# Fitting a nanobody to a RelE/ParE toxin

How do you cover a greasy surface that is studded with charges? Our target, a Burkholderiales type II toxin of the RelE/ParE family, mixes leucines, valine and phenylalanine with arginines, aspartates and lysine. A binder must bury the first group without stranding the second.

Here is the target: MQIRFRPQARQEVLDAADWYRQRMPGLDREFLLAVDAAVKAAAARPLTFPVIEESMRRVLVKRFPYSIVFDVLGQDLIVLAVFHRRRQPISWRLRK

And here is the starting nanobody: EVQLVESGGGLVQAGGSLRLSCVASGITIRNRPMAWYRQPPGNERDWVATITSVLGLYADSVKGRFTVSRDNAKNTLYLQMNSLEPEDTATYYCWDYDAGIWGQGTLVTVSS

Computed backbone of the complex, before any changes:
């Protein structure tokens, strides 16, 4: 299964990693590794993750208060959003 | 001992292309988060691109022109730089997030 990020989700990862780097050097690395692990888990067994809206599913980022919203389109796992649980985007559906 | 060795820099005309290489030893780069940074003359080191196992991230100034990639068999990280501009003139450094080490750098000079 091929992993693809929508531009908005990619930017959300960048912004979060930058924020963690400014808080504590090295925390950005741990965040990026946790995102990698969450996306890989979703790609391996996408149907084991709860549906949150239509066909879109959510995986949690371990150790960090972030969620990842994804969809499966053919052979692709599409990452639609990467967001802090207190800052959920209104419109990830438009990113499909 | 972990070492990163950059190469592939040089003098190039604006609009040209270069591919930088970063050969790693002492670690296996597969699945590791790694980055390219650059230091323009007289300036601070700027982030250019990051590669993880699932994601490539790019600074706005290089999006669409630069591509980070790796060859696991050669234990080498690449930066393909296209449509080079004079503002891309800098010493380019490879960075491994886990080891927290820099390479020695490779100089890229883009002439107008």
């Amino acid at each position: 299964m091929q992993i693809r990020f929508r531009p908005q989700a990619r930017q959300e990862v960048l912004d979060a990693a930058d924020w963690y780097r400014q808080r504590m050097p090295g925390l950005d690395r741990e965040f990026l590794l946790a995102v990698d692990a969450a996306v890989k888990a979703a790609a391996a067994r996408p149907l084991t993750f709860p549906v949150i809206e239509e066909s879109m599913r959510r995986v949690l980022v371990k150790r960090f208060p972030y969620s990842i919203v994804f969809d499966v389109l053919g052979q692709d796992l599409i990452v639609l959003a990467v967001f802090h649980r207190r800052r959920q985007p209104i419109s990830w559906r438009l990113r499909k | 001992e972990v070492q990163l060795v950059e190469s592939g820099g040089g003098l190039v005309q604006a609009g040209g292309s270069l591919r930088l290489s970063c050969v790693a030893s002492g670690i296996t780069i597969r699945n590791r988060p790694m980055a390219w940074y650059r230091q323009p003359p007289g300036n601070e080191r700027d982030w250019v691109a990051t590669i993880t196992s699932v994601l490539g991230l790019y600074a706005d100034s290089v999006k669409g022109r630069f591509t980070v990639s790796r060859d696991n068999a050669k234990n080498t990280l690449y930066l393909q730089m296209n449509s080079l501009e004079p503002e891309d003139t800098a010493t380019y450094y490879c960075w491994d997030y886990d080891a927290g080490i820099w390479g020695q750098g490779t100089l890229v000079t883009v002439s107008s």

Every structure and binding effect here comes from evaluating computer-modelled interfaces, with nothing measured. Numbering runs sequentially along each chain, without an antibody scheme. Substitutions are always in the binder, and each mutant is compared with the baseline, our best design so far.

## CDR2 and the target's helices

We begin with G56L, at a CDR2 glycine that grazes target R10. The predicted effect on binding is detrimental. Leucine also only grazes R10, while binder V54 loses target F5 and binder L55 loses target V13. The added bulk may unsettle the loop.

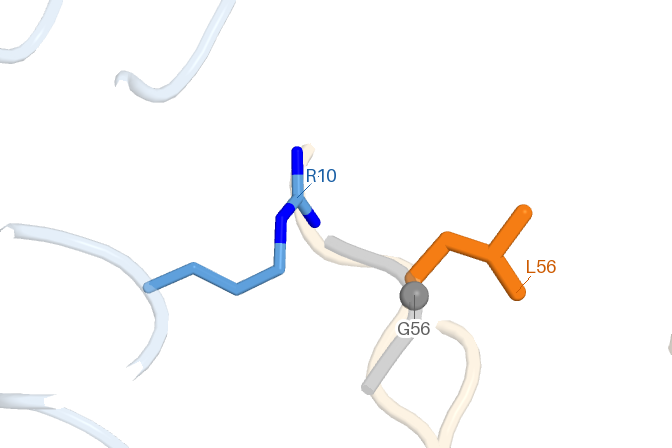
G56L beside target R10, with the old side chain gray, the new one orange and target residues blue. Throughout, dashed lines are the polar contacts of just the one model drawn; the text follows the consensus of the predictions, so the two can differ.

Now take T52R/V54H/G56Q. T52 rests on target L32 and hydrogen-bonds to D36, while V54 nestles among target I3, F5, D36, V39 and K40. The mutant is predicted to be far less sticky. No reliable pose emerges; crowding is plausible, but we cannot single out a substitution.

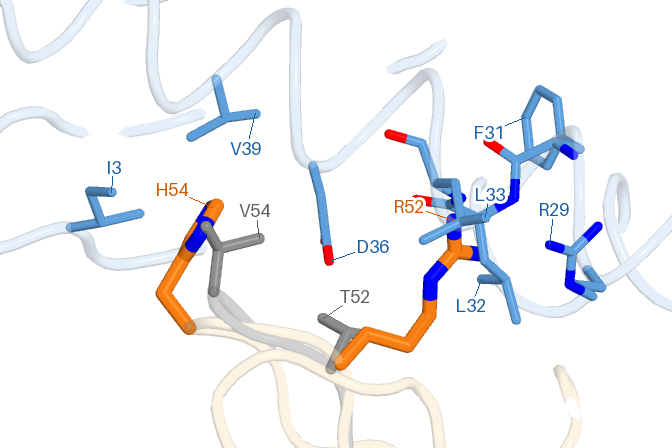
V54H and T52R, overlaid on the baseline pose, near target I3, L32, D36 and V39.

In N31A/T50A/S53T, N31 skims target K40, T50 skims L32, and S53 hydrogen-bonds to D36 and K40. What this produces is much weaker predicted binding. The pose shifts, A50 makes no steady contact, and T53 keeps D36 but loses K40, which the A31 backbone picks up. Binder T52 also loses its hydrogen bond, so a disturbed polar network may contribute.

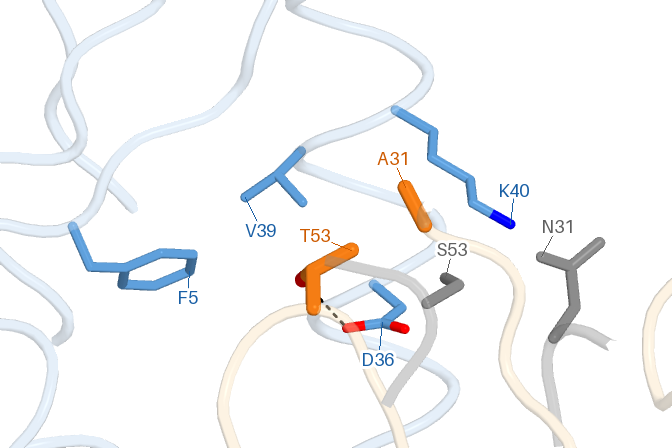
S53T and N31A near target D36 and K40.

Next comes L55Y/G56T/G100K. L55 lies against target F5 and V13, and G100 has no steady partner. The computed effect is unfavorable. In a shifted pose, Y55 touches target V13, L14 and L32 but leaves F5, while T56 and K100 make no lasting contact. Losing F5 could be part of the cost.

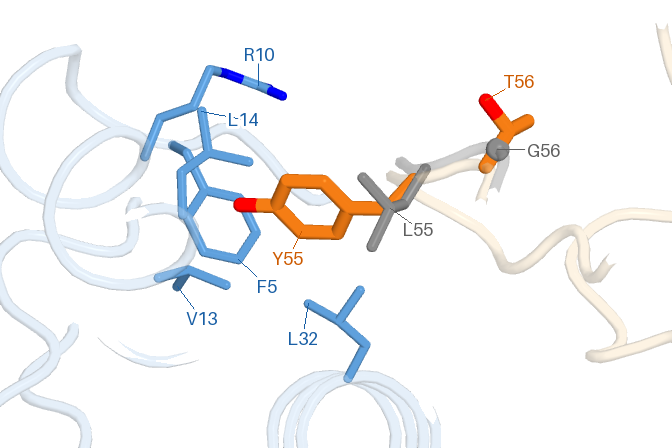
L55Y and G56T near target F5, V13, L14 and L32, with the old binder overlaid on the new pose.

T52R/G56D/D98E revisits the threonine against target L32 and D36, and alters D98, which forms a salt bridge with target R29. This renders the modelled binder far less sticky, with no dependable pose. Arginine at 52 appears in both mutants that have lost their pose, suggesting limited room there.

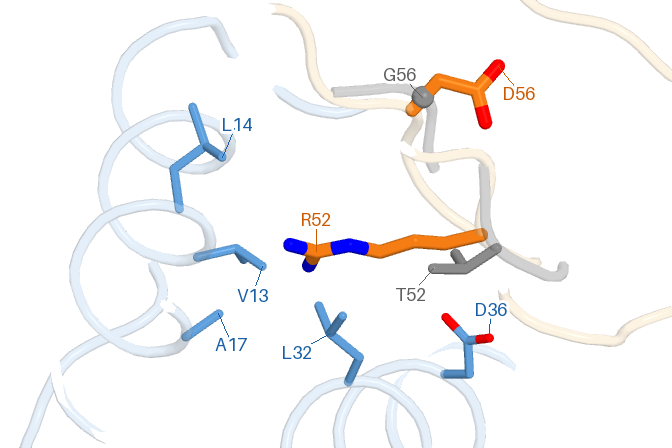
T52R and G56D, overlaid on the baseline pose, near target L14, L32 and D36.

L57V shortens a leucine resting on target R10 and L14. We get weaker predicted binding. The nanobody docks differently, with V57 against target R29 and L32. Valine may lack the reach to hold the original arrangement.

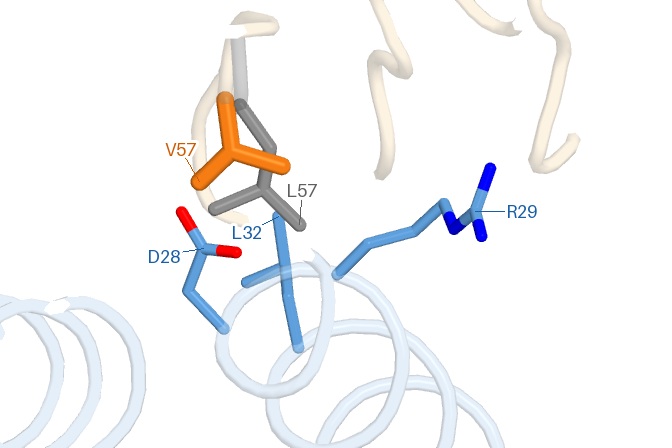
L57V near target D28, R29 and L32, with the old binder overlaid on the new pose.

## The strand edge and the flanking contacts

V54E puts a charge on the valine lying among target I3, F5, D36, V39 and K40. The predicted effect is favorable, and this becomes our baseline. E54 packs against target R4 and F5, hydrogen-bonds to the F5 backbone, and engages R10 through a salt bridge and a backbone hydrogen bond. Glutamate probably pays for its partial burial by finding these polar partners.

The pose shifts too. Binder W47 moves from target L14 to R29, L57 now lies on target D28, R29 and L32, and T52 trades its hydrogen bond to D36 for packing.

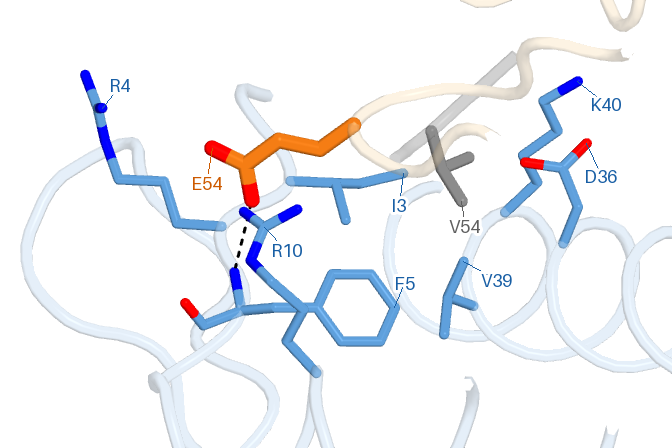
V54E among target R4, F5 and R10.

With E54 carried forward, we return to G56L, where the glycine now brushes target L14. The binder is predicted to be about as sticky as before. Leucine likewise only brushes L14. Here, as earlier, it seems to find little to grip.

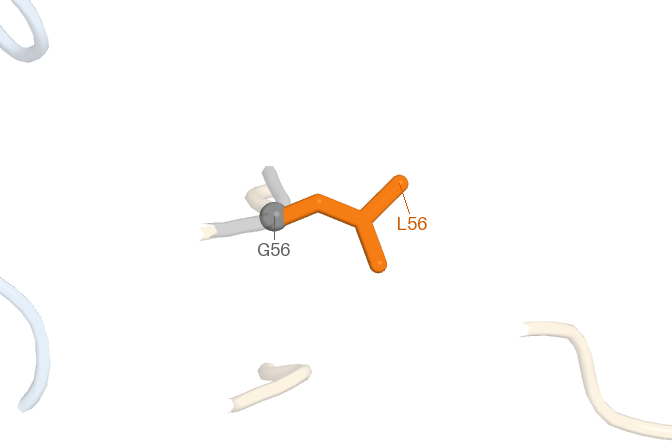
G56L, with no target residue close enough to be drawn.

I29V/E54T/G56T changes I29, which has no steady contact, along with that glycine and the glutamate holding target F5 and R10. The result is weaker computed binding. V29 stays out of contact and T56 grazes target L14 and L32. T54 packs on target I3 and F5 without the polar bonds, the likeliest loss.

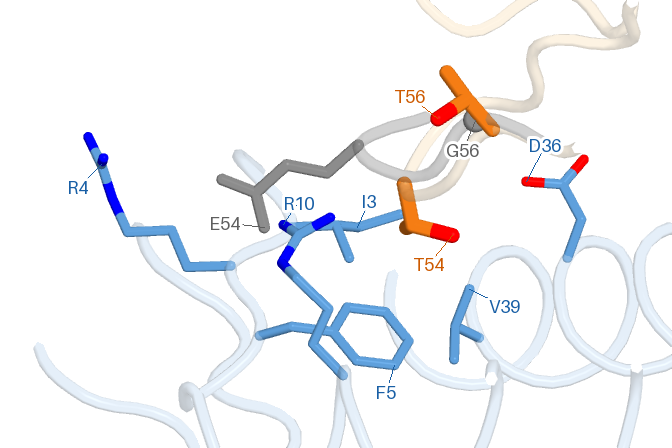
E54T and G56T near target I3, F5 and R10.

Over in CDR3, Y97L replaces a tyrosine lying on target L33. Its predicted effect is detrimental. Leucine still touches L33, so the contacts offer no explanation, though a flat ring may cover that surface better.

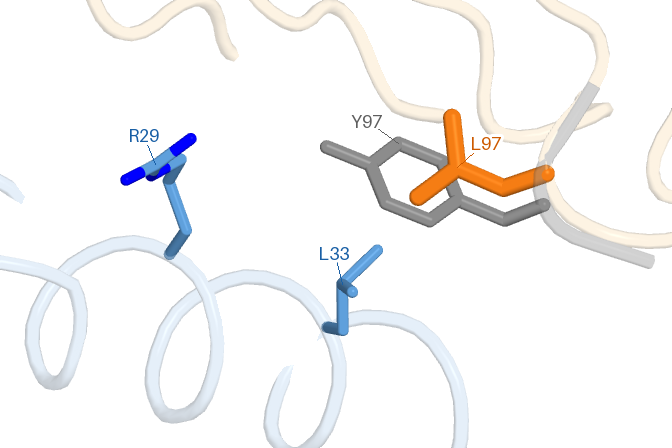
Y97L beside target R29 and L33.

Consider N31H/T52H/Y97F. The N31 backbone bonds to target K40, T52 sits on L32 and D36, and Y97 covers L33. The mutant is computed to be much less sticky, and no trustworthy pose forms. Again position 52 has grown, although the other substitutions may share the blame.

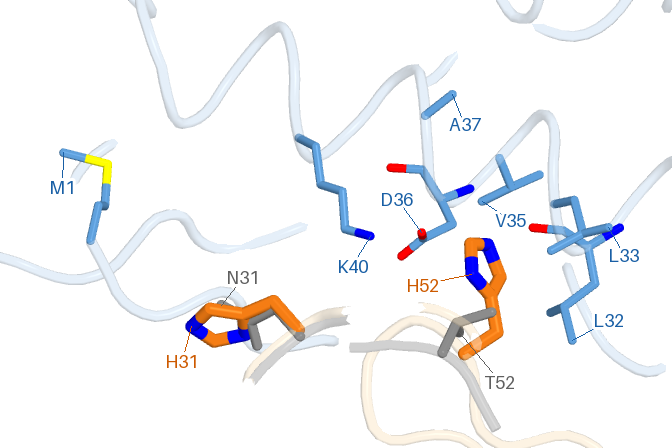
T52H and N31H, overlaid on the baseline pose, near target L32, D36 and K40.

In E54L/L57M/Y58R, E54 holds target F5 and R10, L57 spans D28, R29 and L32, and Y58 makes a backbone hydrogen bond with R21. Predicted binding is far weaker. L54 merely packs on target I3 and F5, M57 loses R29, and R58 finds no steady partner. Shedding so many polar bonds probably hurts.

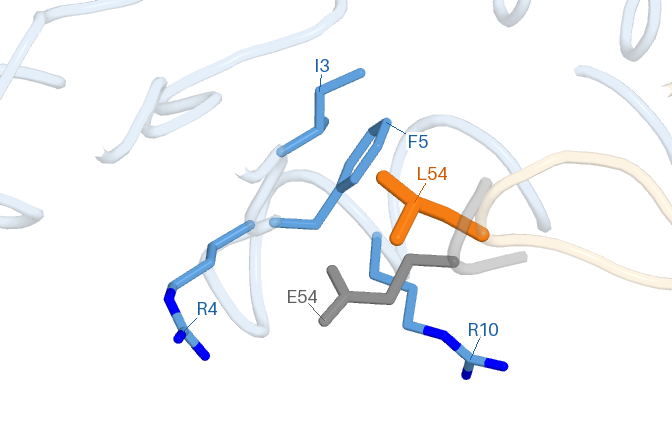
E54L near target I3, R4, F5 and R10.

## The hydrophobic patch and its rim

T52I/L55V/L57F alters three packing residues: T52 on target L32 and D36, L55 on F5, R10, V13 and L32, and L57 on D28, R29 and L32. The modelled effect is strongly detrimental. I52 keeps its partners, but the pose shifts, V55 touches only target I3 and F5, and F57 moves to F5, R10, V13 and L14. Apparently shape matters as well as greasiness.

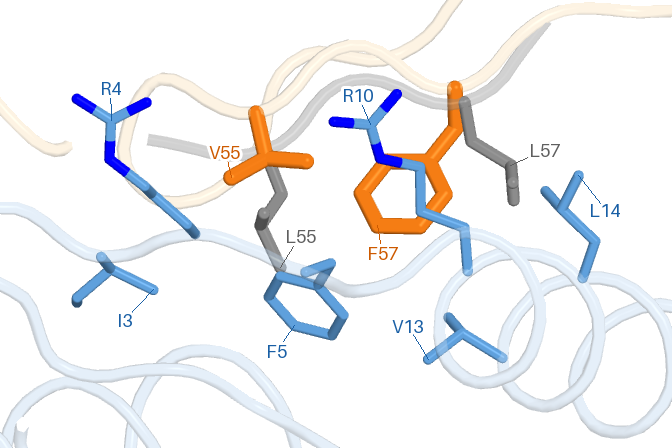
L57F and L55V near target F5, R10, V13 and L14, with the old binder overlaid on the new pose.

Y97M offers a flexible chain in place of the ring on target L33. It leaves the binder far less sticky in the prediction. Methionine still reaches L33, so the contacts again fail to explain the change. As with leucine, the missing ring or hydroxyl may matter.

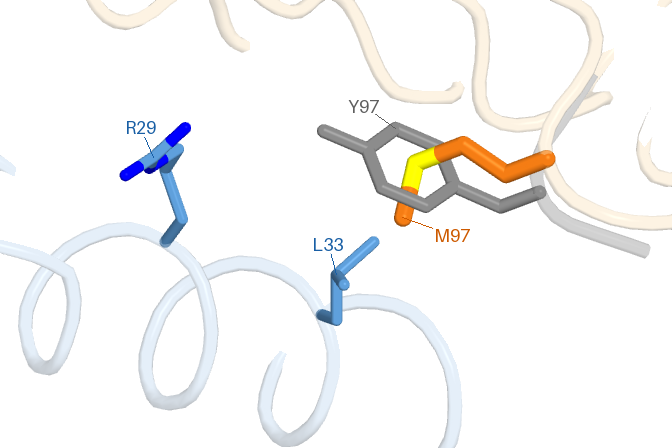
Y97M beside target R29 and L33.

L57Y enlarges the leucine on target D28, R29 and L32. Predicted binding is essentially unaltered, and we keep leucine. Tyrosine packs against target A17, R21, D28 and L32 and hydrogen-bonds to A17, D18, R21 and D28. Perhaps these bonds only repay the cost of displacing water.

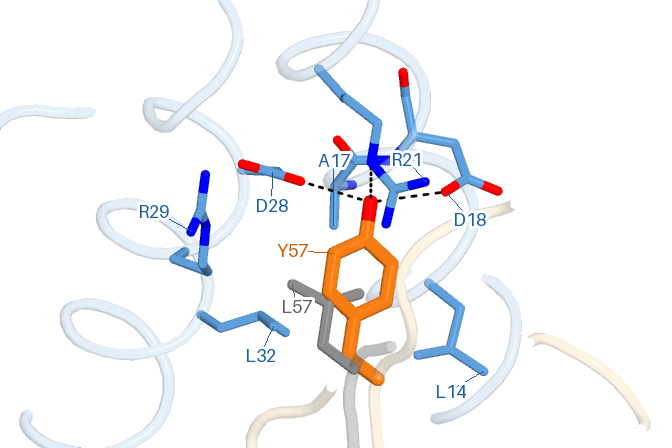
L57Y among target A17, D18, R21, D28 and L32.

L55A trims the side chain touching target F5, R10, V13 and L32. The computed effect is severely detrimental, leaving no credible pose. Because this substitution comes alone, we can infer that filling this hydrophobic hollow helps anchor the nanobody.

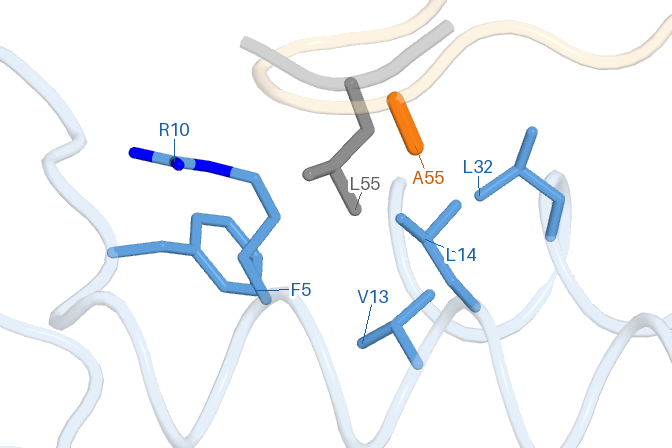
L55A near target F5, R10, V13 and L32.

R32N/S53I/L55I changes that same leucine, along with R32, which skims target K40, and S53, which hydrogen-bonds to D36. The binder is predicted to be stickier, and this becomes the baseline. N32 still skims K40, I53 packs on target I3 and K40, and I55 retains F5, V13 and L32. Extra hydrophobic burial may help, as may removing a positive charge near K40, but we cannot divide the credit.

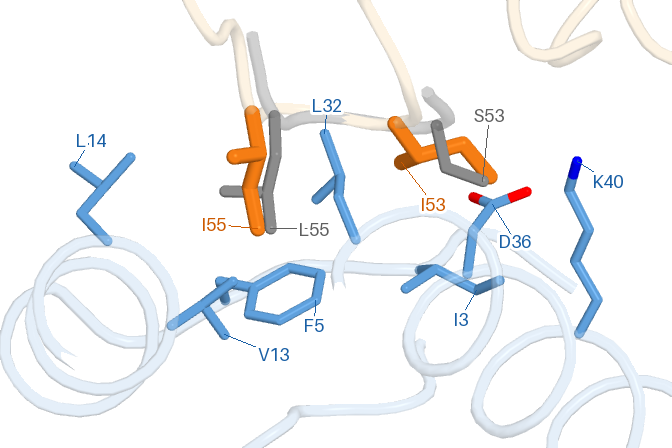
L55I and S53I near target I3, F5, V13, L32 and K40.

## What this surface asks for

Our best design carries R32N/S53I/V54E/L55I. Its interface is modelled with confidence, and it is predicted to bind far better than the start.

Here is its sequence: EVQLVESGGGLVQAGGSLRLSCVASGITIRNNPMAWYRQPPGNERDWVATITIEIGLYADSVKGRFTVSRDNAKNTLYLQMNSLEPEDTATYYCWDYDAGIWGQGTLVTVSS

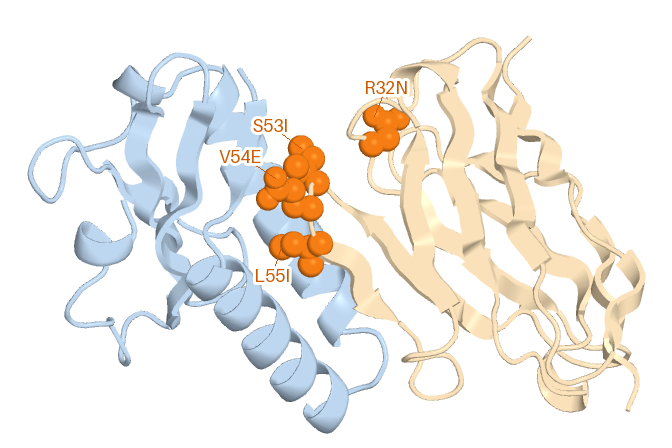
The final complex, with the target pale blue, the binder pale orange and side chains that differ from the start as orange spheres.

The predictions favor an interface built around CDR2. Binder position 55 wants leucine or isoleucine against target F5, V13 and L32. Position 54 favors glutamate, bonding to the F5 backbone and R10, although its salt bridge does not persist in the final model. Isoleucine at 53 suits target I3 and K40, at least alongside its companion substitutions.

Around that core, the models favor threonine at 52, leucine or tyrosine at 57, and tyrosine at 97 over target L33. The framework contributes too, with binder Y37 and W47 meeting target R29 and binder D60 pairing with R21.

They argue against shrinking 55 or 57, against leucine or methionine at 97, and, less directly, against bulk at 52. Enlarging G56 shows no predicted benefit, and extra hydrogen bonds alone do not promise a better design.